The surface this antibody Fv covers on PhnG, a bacterial phosphonate C-P lyase system protein, spans helices, a loop and a short stretch of strand, and mixes charged side chains with hydrophobic ones.

Target sequence: MQAHELLDILTRSPADAVKRFAEDLLPRLEPVEVLRNRTGLAMLPFRETAQESSFYLGEILLAEAHVRVARVEGYAACLGRDLEQALALALIDAAHRAGIAGPAIADFARTQAADLAETDEALMRAVGQTRVDLETF

Starting design: VH: QVQLVQSGAEVKKPGASVKVSCKAFGYPPVGLIIHWVRQAPGQGLEWVGWIDINSGDTNYAQKFQGRVTMTRDTSISTAYMELSRLRSDDTAVYYCARQANFFNALQIWGQGTMVTVSS VL: DIQMTQSPSSVSASVGDRVTIACRASESVSSDLNWYQQRPGKAPQLLIYAAKYLQSGVPSRFSGSGSGTDFTLTINSLQPEDFATYYCQQGYRDPWTFGGGTKLEIK

Structure prediction before any mutation:
Amino acid sequence: MQAHELLDILTRSPADAVKRFAEDLLPRLEPVEVLRNRTGLAMLPFRETAQESSFYLGEILLAEAHVRVARVEGYAACLGRDLEQALALALIDAAHRAGIAGPAIADFARTQAADLAETDEALMRAVGQTRVDLETF
Amino acid sequence: QVQLVQSGAEVKKPGASVKVSCKAFGYPPVGLIIHWVRQAPGQGLEWVGWIDINSGDTNYAQKFQGRVTMTRDTSISTAYMELSRLRSDDTAVYYCARQANFFNALQIWGQGTMVTVSS
Amino acid sequence: DIQMTQSPSSVSASVGDRVTIACRASESVSSDLNWYQQRPGKAPQLLIYAAKYLQSGVPSRFSGSGSGTDFTLTINSLQPEDFATYYCQQGYRDPWTFGGGTKLEIK
Repeated sequence: MQAHELLDILTRSPADAVKRFAEDLLPRLEPVEVLRNRTGLAMLPFRETAQESSFYLGEILLAEAHVRVARVEGYAACLGRDLEQALALALIDAAHRAGIAGPAIADFARTQAADLAETDEALMRAVGQTRVDLETF
Repeated sequence: QVQLVQSGAEVKKPGASVKVSCKAFGYPPVGLIIHWVRQAPGQGLEWVGWIDINSGDTNYAQKFQGRVTMTRDTSISTAYMELSRLRSDDTAVYYCARQANFFNALQIWGQGTMVTVSS
Repeated sequence: DIQMTQSPSSVSASVGDRVTIACRASESVSSDLNWYQQRPGKAPQLLIYAAKYLQSGVPSRFSGSGSGTDFTLTINSLQPEDFATYYCQQGYRDPWTFGGGTKLEIK
């Protein structure tokens, strides 16, 4: 599983589930260096394909974390201000890239991917039944 | 694998001070917040306060404010709790405990240090 | 300060029994409620954190539930090693506070 595929799953997972897994993983990662863990605003770019023009739709609040484990860096960002969620994600990313706890990370990701697939299925049924003014980017 | 090892038992007279140490092994990656909790003989658990080993920040229960001082030595991953102007009702086992990194829970506990205050 | 009230203060039970211990907070602590086990002469040990999650190494016969102000620890099929004192504790706001304890004794 590639690193971006892992984080695609885990940034959509419940924060408590990710934090719990990271908590259990931490003793295997020591020592850890936290390089950055803060909130920030990011511009939401939009590209209009028909005219090939770009513009910004607004700002979004992100929490981000940047860590180093076994001389390997990990990075994650998530929507909102949950610095601990971002940190947990970055730690799992670093562990994955460093080859630490590979089977445990793979099993966790499979469980989360299965849960997200069920959630996506339920959402598609709801959208099909109640198409409303939820137009978003 | 993470352990907290505390200093040995102490016997003190009223009015004296005591300083208990708590050494962390298996140094945690994110931060090390050590809480102190005491237990008088036959009684329940009472929170004293916490110290962040990295920043040195502290917070004490109001009951102990002005009598307790928590310090640390980052080079040896050790926290200290000093309690001054001891009274007989300070007789207790004093525990250090490490806060979980992502939850507000006391995940790892030291073995406890008996402090006896008697004339 | 947030007051934590445990009930019962003691309970006698037999190996194989199901036991339920209650903890009530004087105001909402969300899910920041933990359960500890303390055997005589030993330090407390974390059993359950965030109301319902088992600490690593804790047998599945232990479970926790609740949120807000009312919480429950359940022990299914008691074993000899489960006879100890149990404490709830809120970590929602400083000062962290503990319940008065529940002593579980063999009948």

Binder residues are marked HC (heavy chain) or LC (light chain), and numbering is sequential along each chain. Every structure and outcome here is computed rather than measured, with each effect resting on how a predictive model rates the interface. Each candidate is made from, and compared with, the incumbent, the best design so far.

Problem. How does HC F103L, in CDR-H3, compare with the start?

Solution. It ranks lower. HC F103 lies against target K19 and R20, whose long, positively charged side chains suit an aromatic face. Leucine probably covers them less well, though the candidate cannot be placed reliably on the target.

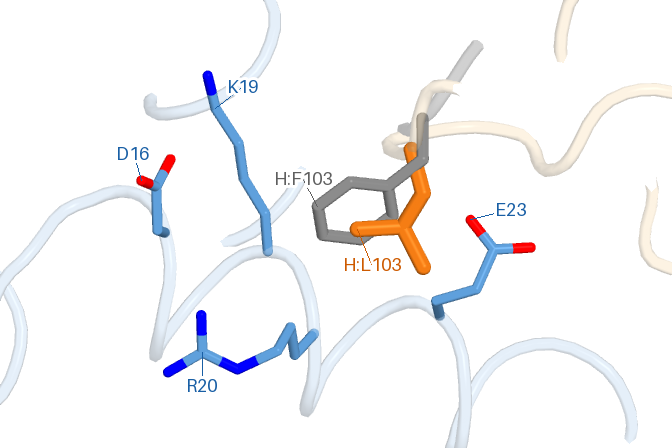
HC F103L, with the old side chain in gray, the new one in orange, and target D16, K19, R20 and E23 in blue. Here and below, any dashes link polar atoms that lie close in one sampled model; the discussion ignores those that don't recur across predictions.

Problem. What happens when HC G26N, in CDR-H1, accompanies HC F103L?

Solution. The pair scores far below the incumbent, and its placement is uncertain. The drop exceeds that of HC F103L alone, suggesting that asparagine adds a cost here. HC G26 only grazes target E30, so contacts do not explain why.

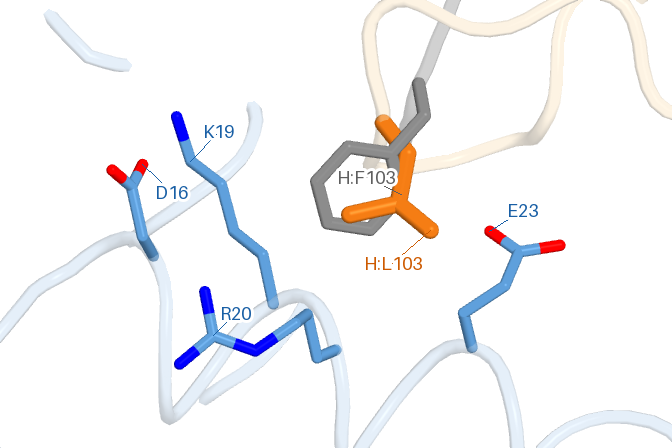
HC F103L in the paired candidate, with target D16, K19, R20 and E23.

Problem. HC R98W puts an aromatic side chain at the base of CDR-H3. How does it fare?

Solution. It is predicted to bind far worse and has no dependable docked position. HC R98 makes only marginal contact with target E23, but its charge may complement this acidic area, or its side chain may support the loop.

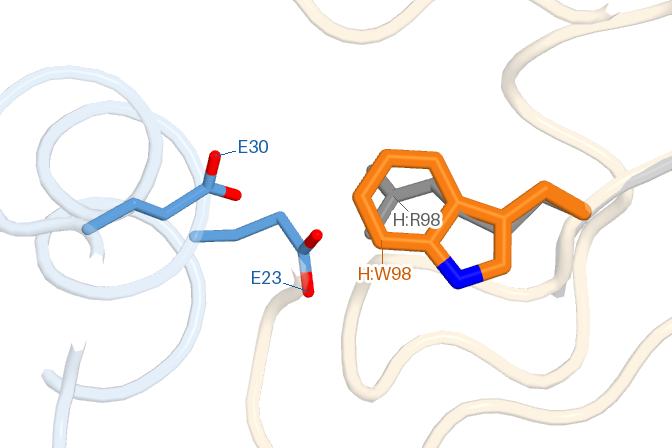
HC R98W laid onto the earlier design's pose, with target E23 and E30.

Problem. Where do HC Q107H and LC Y53Q together rank?

Solution. They rank lower. In the incumbent, HC Q107 hydrogen bonds to target E23, and LC Y53, in CDR-L2, rests against target R20. Either interaction could suffer, but the new geometry is uncertain and the two effects cannot be separated.

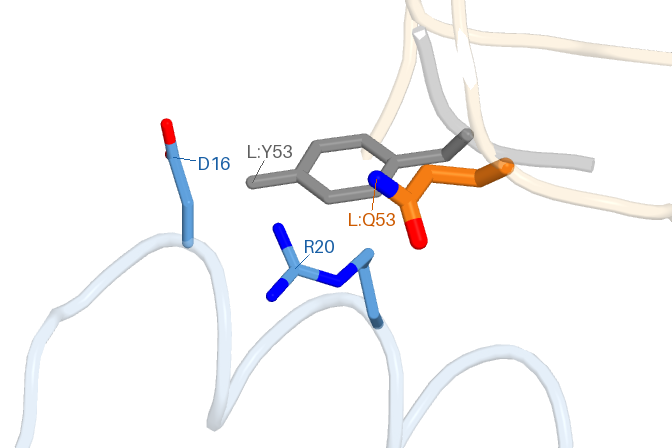
LC Y53Q with target D16 and R20.

Problem. What does enlarging a CDR-H3 ring with HC F102W do?

Solution. The candidate scores far below the incumbent. HC F102 nestles between helices, among target K19, A22, E23, L26, E84, L87, A88 and L91, while its backbone hydrogen bonds to target E23. Tryptophan, which yields no convincing complex, is plausibly too large for this pocket.

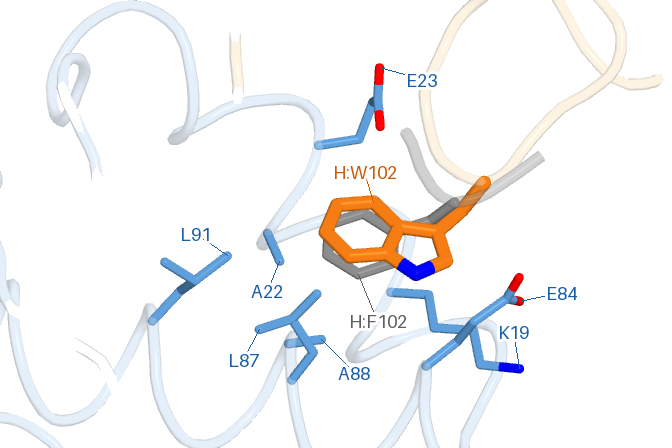
HC F102W with target K19, A22, E23, E84, L87, A88 and L91.

Problem. How does removing a side chain with HC R98G compare?

Solution. It ranks far lower, with no settled placement, and the start remains the incumbent. Since glycine and tryptophan are both costly, losing arginine seems a likelier cause than crowding. Its faint contact with target E23 does not explain so large an effect.

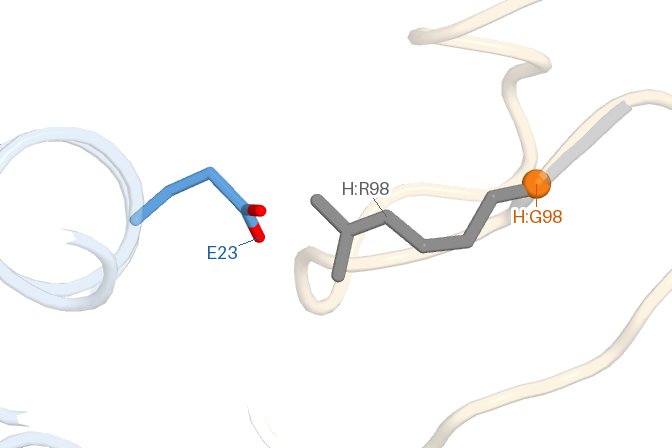
HC R98G laid onto the earlier design's pose, with target E23.

Problem. HC Q107K adds a positive charge to CDR-H3. What follows?

Solution. The candidate ranks higher and becomes the incumbent. Where glutamine offers target E23 a hydrogen bond, lysine forms a salt bridge and also hydrogen bonds to its backbone. Charge pairing apparently outweighs two losses: the contact of HC P29 with target V32, and a hydrogen bond from HC N101 to target E23.

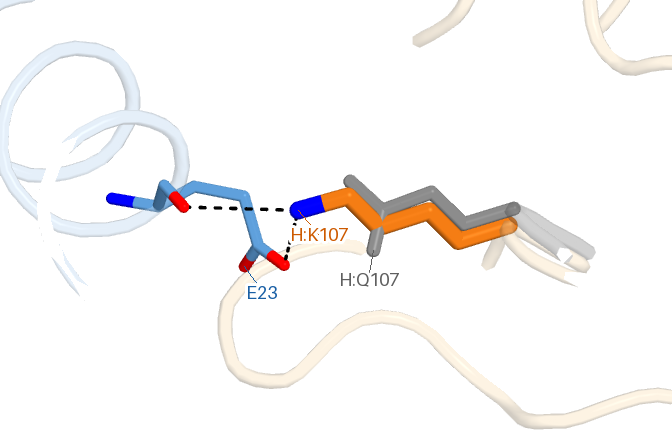
HC Q107K with target E23.

Problem. What is the effect of HC P28A in CDR-H1?

Solution. It scores about level with the incumbent and is not kept. The proline has no consistent target contact, and alanine merely brushes target E30. LC Y49 picks up contact with target R20, without evident benefit.

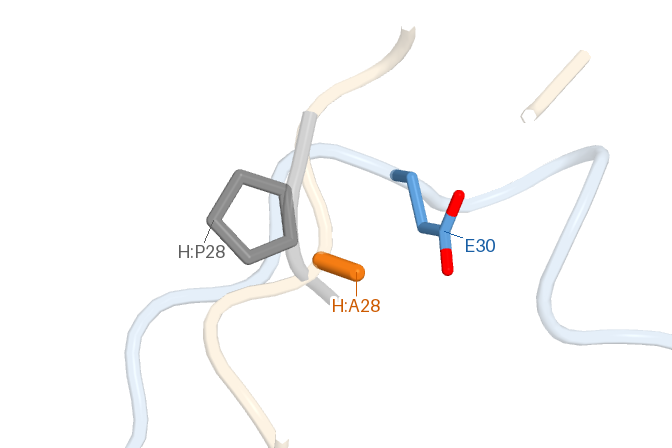
HC P28A with target E30.

Problem. HC N101L swaps a polar CDR-H3 side chain for a hydrophobic one. How does it rank?

Solution. It ranks higher and is carried forward. Both residues touch target L26 and make a backbone hydrogen bond to target E23, so leucine may simply be the better partner for a nonpolar neighbour. Elsewhere, HC V30 gains contact with target V34, while HC F102 loses target L26 and LC Y53 loses target D16.

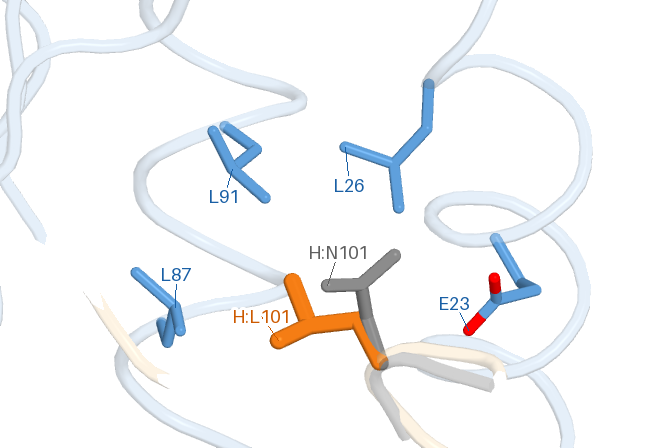
HC N101L with target E23, L26, L87 and L91.

Problem. How do HC P28I and HC V30T, both in CDR-H1, fare together?

Solution. The candidate is predicted to bind better, and both edits stay. HC I28 lies against target E30 and V32, as the proline does by this stage, and HC T30 keeps valine's contact with target V34. These unchanged partners do not explain the gain, and neither edit can be credited alone.

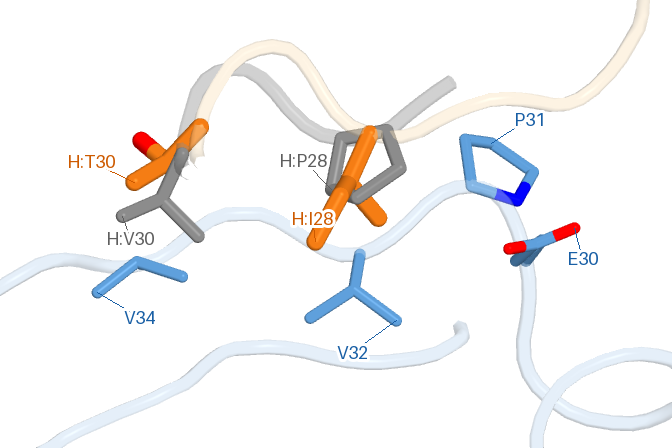
HC P28I and HC V30T with target E30, P31, V32 and V34.

Problem. What does adding a ring with HC G26Y do?

Solution. The ranking is essentially unchanged, so glycine stays. Tyrosine, like glycine, only skims target E30, suggesting that its bulk lies mostly outside the interface.

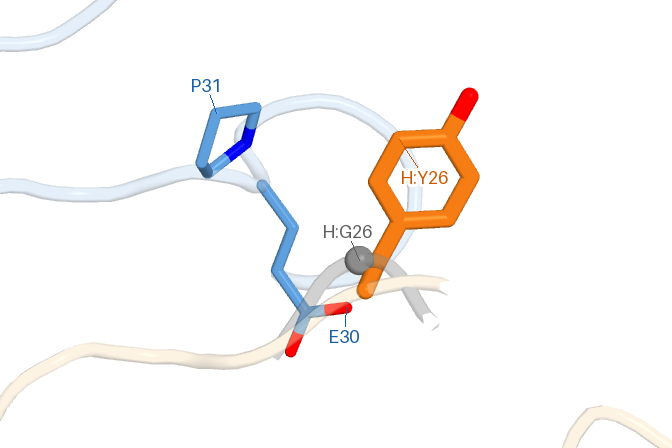
HC G26Y with target E30 and P31.

Problem. And what of a positive charge there, HC G26K?

Solution. This scores about the same as the incumbent and is set aside. Lysine grazes target P27 and E30 but forms no salt bridge. Merely placing a charge near an acid appears insufficient.

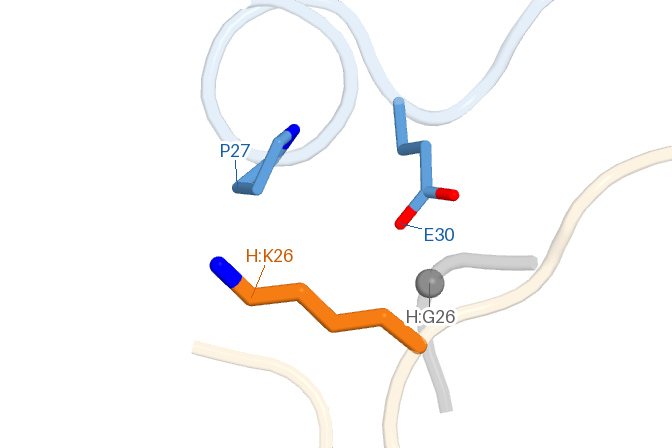
HC G26K with target P27 and E30.

Problem. How does HC F102R, exchanging a ring for a charged side chain, compare?

Solution. It is predicted to bind far worse, and no reliable arrangement emerges. Although phenylalanine touches the acidic target E23 and E84, its pocket also contains target A22, L87, A88 and L91. That nonpolar lining probably makes burying arginine expensive.

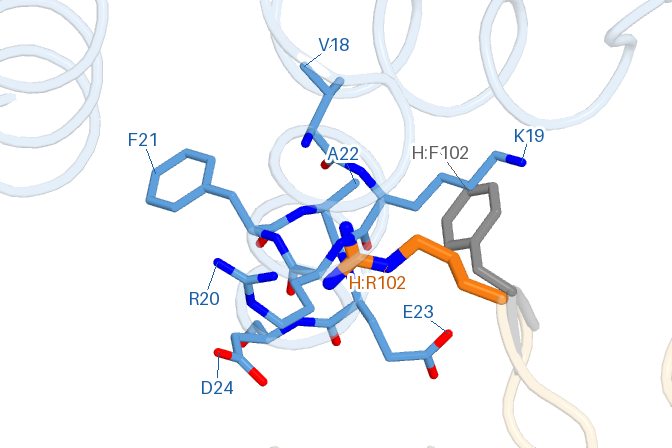
HC F102R laid onto the earlier design's pose, with target residues V18 through D24.

Problem. Where does HC P29S, in CDR-H1, place the design?

Solution. It scores above the incumbent and replaces it. Proline rests against target V32, whereas serine makes a backbone-to-backbone hydrogen bond with it and another hydrogen bond to the backbone of target V34. HC I28 also gains contact with target V34. Serine has the backbone NH and hydroxyl that proline lacks, which likely lets the loop pair with the target's strand edge.

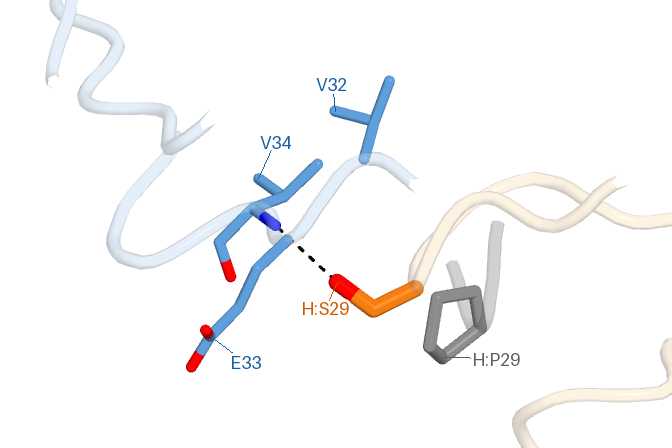
HC P29S with target V32, E33 and V34.

Problem. What results from combining HC Y27R and HC I28L?

Solution. The candidate ranks lower and is dropped. HC Y27 uses its backbone to hydrogen bond with target E30 and V32; arginine instead bonds to the backbone of target P27 and R28 and lies against target R28 and P31. HC I28 sits on target V32 and V34, but leucine only brushes target E30 and P31. HC S29 loses both hydrogen bonds. The loop seems to slip off the strand, though either edit could be responsible.

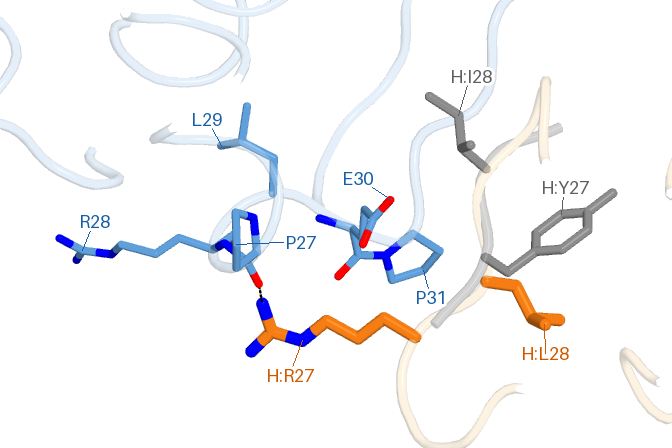
HC Y27R and HC I28L, with the old binder laid onto the new pose beside target P27, R28, L29, E30 and P31.

Problem. How does HC R98L, a medium-sized nonpolar replacement, fare?

Solution. It ranks far lower, so arginine stays. In this incumbent, HC R98 forms a salt bridge with target E30, while leucine finds no lasting contact. HC Y27 also loses its backbone bond to target V32, HC I28 its contact with target V34, and HC K107 its packing against target E23. A new hydrogen bond from HC S29 to the backbone of target V32 does not compensate. Arginine may therefore help seat both loops.

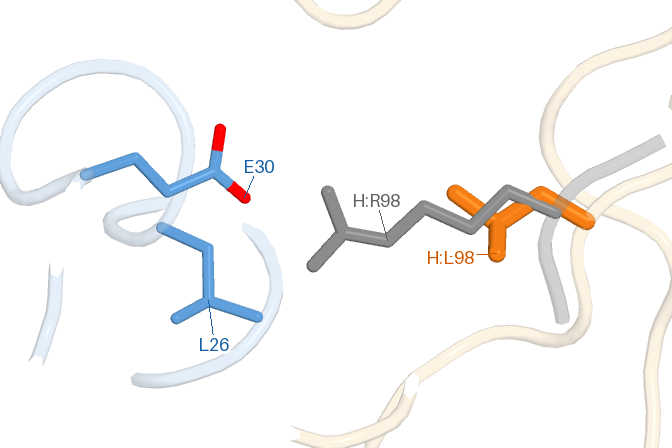
HC R98L with target L26 and E30.

The best design overall carries HC P28I, HC P29S, HC V30T, HC N101L and HC Q107K. It ranks far higher than the start, and its interface is predicted with confidence.

Final design: VH: QVQLVQSGAEVKKPGASVKVSCKAFGYISTGLIIHWVRQAPGQGLEWVGWIDINSGDTNYAQKFQGRVTMTRDTSISTAYMELSRLRSDDTAVYYCARQALFFNALKIWGQGTMVTVSS VL: DIQMTQSPSSVSASVGDRVTIACRASESVSSDLNWYQQRPGKAPQLLIYAAKYLQSGVPSRFSGSGSGTDFTLTINSLQPEDFATYYCQQGYRDPWTFGGGTKLEIK

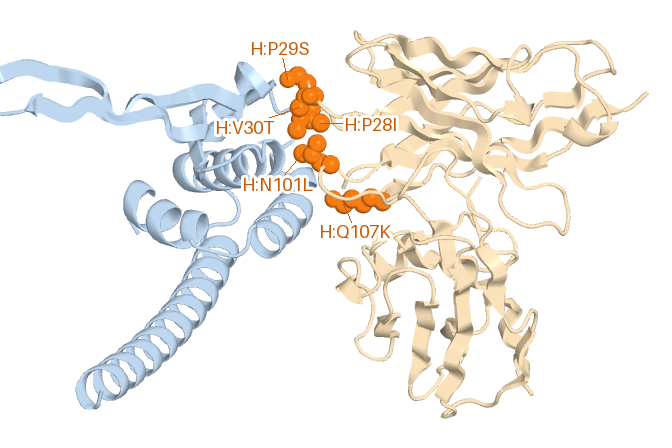
The whole final complex, with the target pale blue, the binder pale orange and side chains that differ from the start as orange spheres.

Against the PhnG helices, the predictions favor a hydrophobic CDR-H3 centre: HC F102 in the pocket, leucine at HC 101 against target L26, and an aromatic ring at HC 103 over target K19 and R20. Positive side chains flank it, with HC R98 pairing with target E30 and HC K107 with target E23. LC Y49 and LC Y53 cover target R20, and the latter also hydrogen bonds to target D16 and R20.

Along the target's loop and strand, the predictions favor a CDR-H1 that can make backbone hydrogen bonds through HC Y27 and HC S29, with the branched HC I28 and HC T30 against the target's valines. Extra bulk or positive charge at HC 26 offers no modelled gain. The choices to avoid are proline at HC 29, a larger or charged residue at HC 102, replacing HC R98, and edits that pull CDR-H1 away from the strand.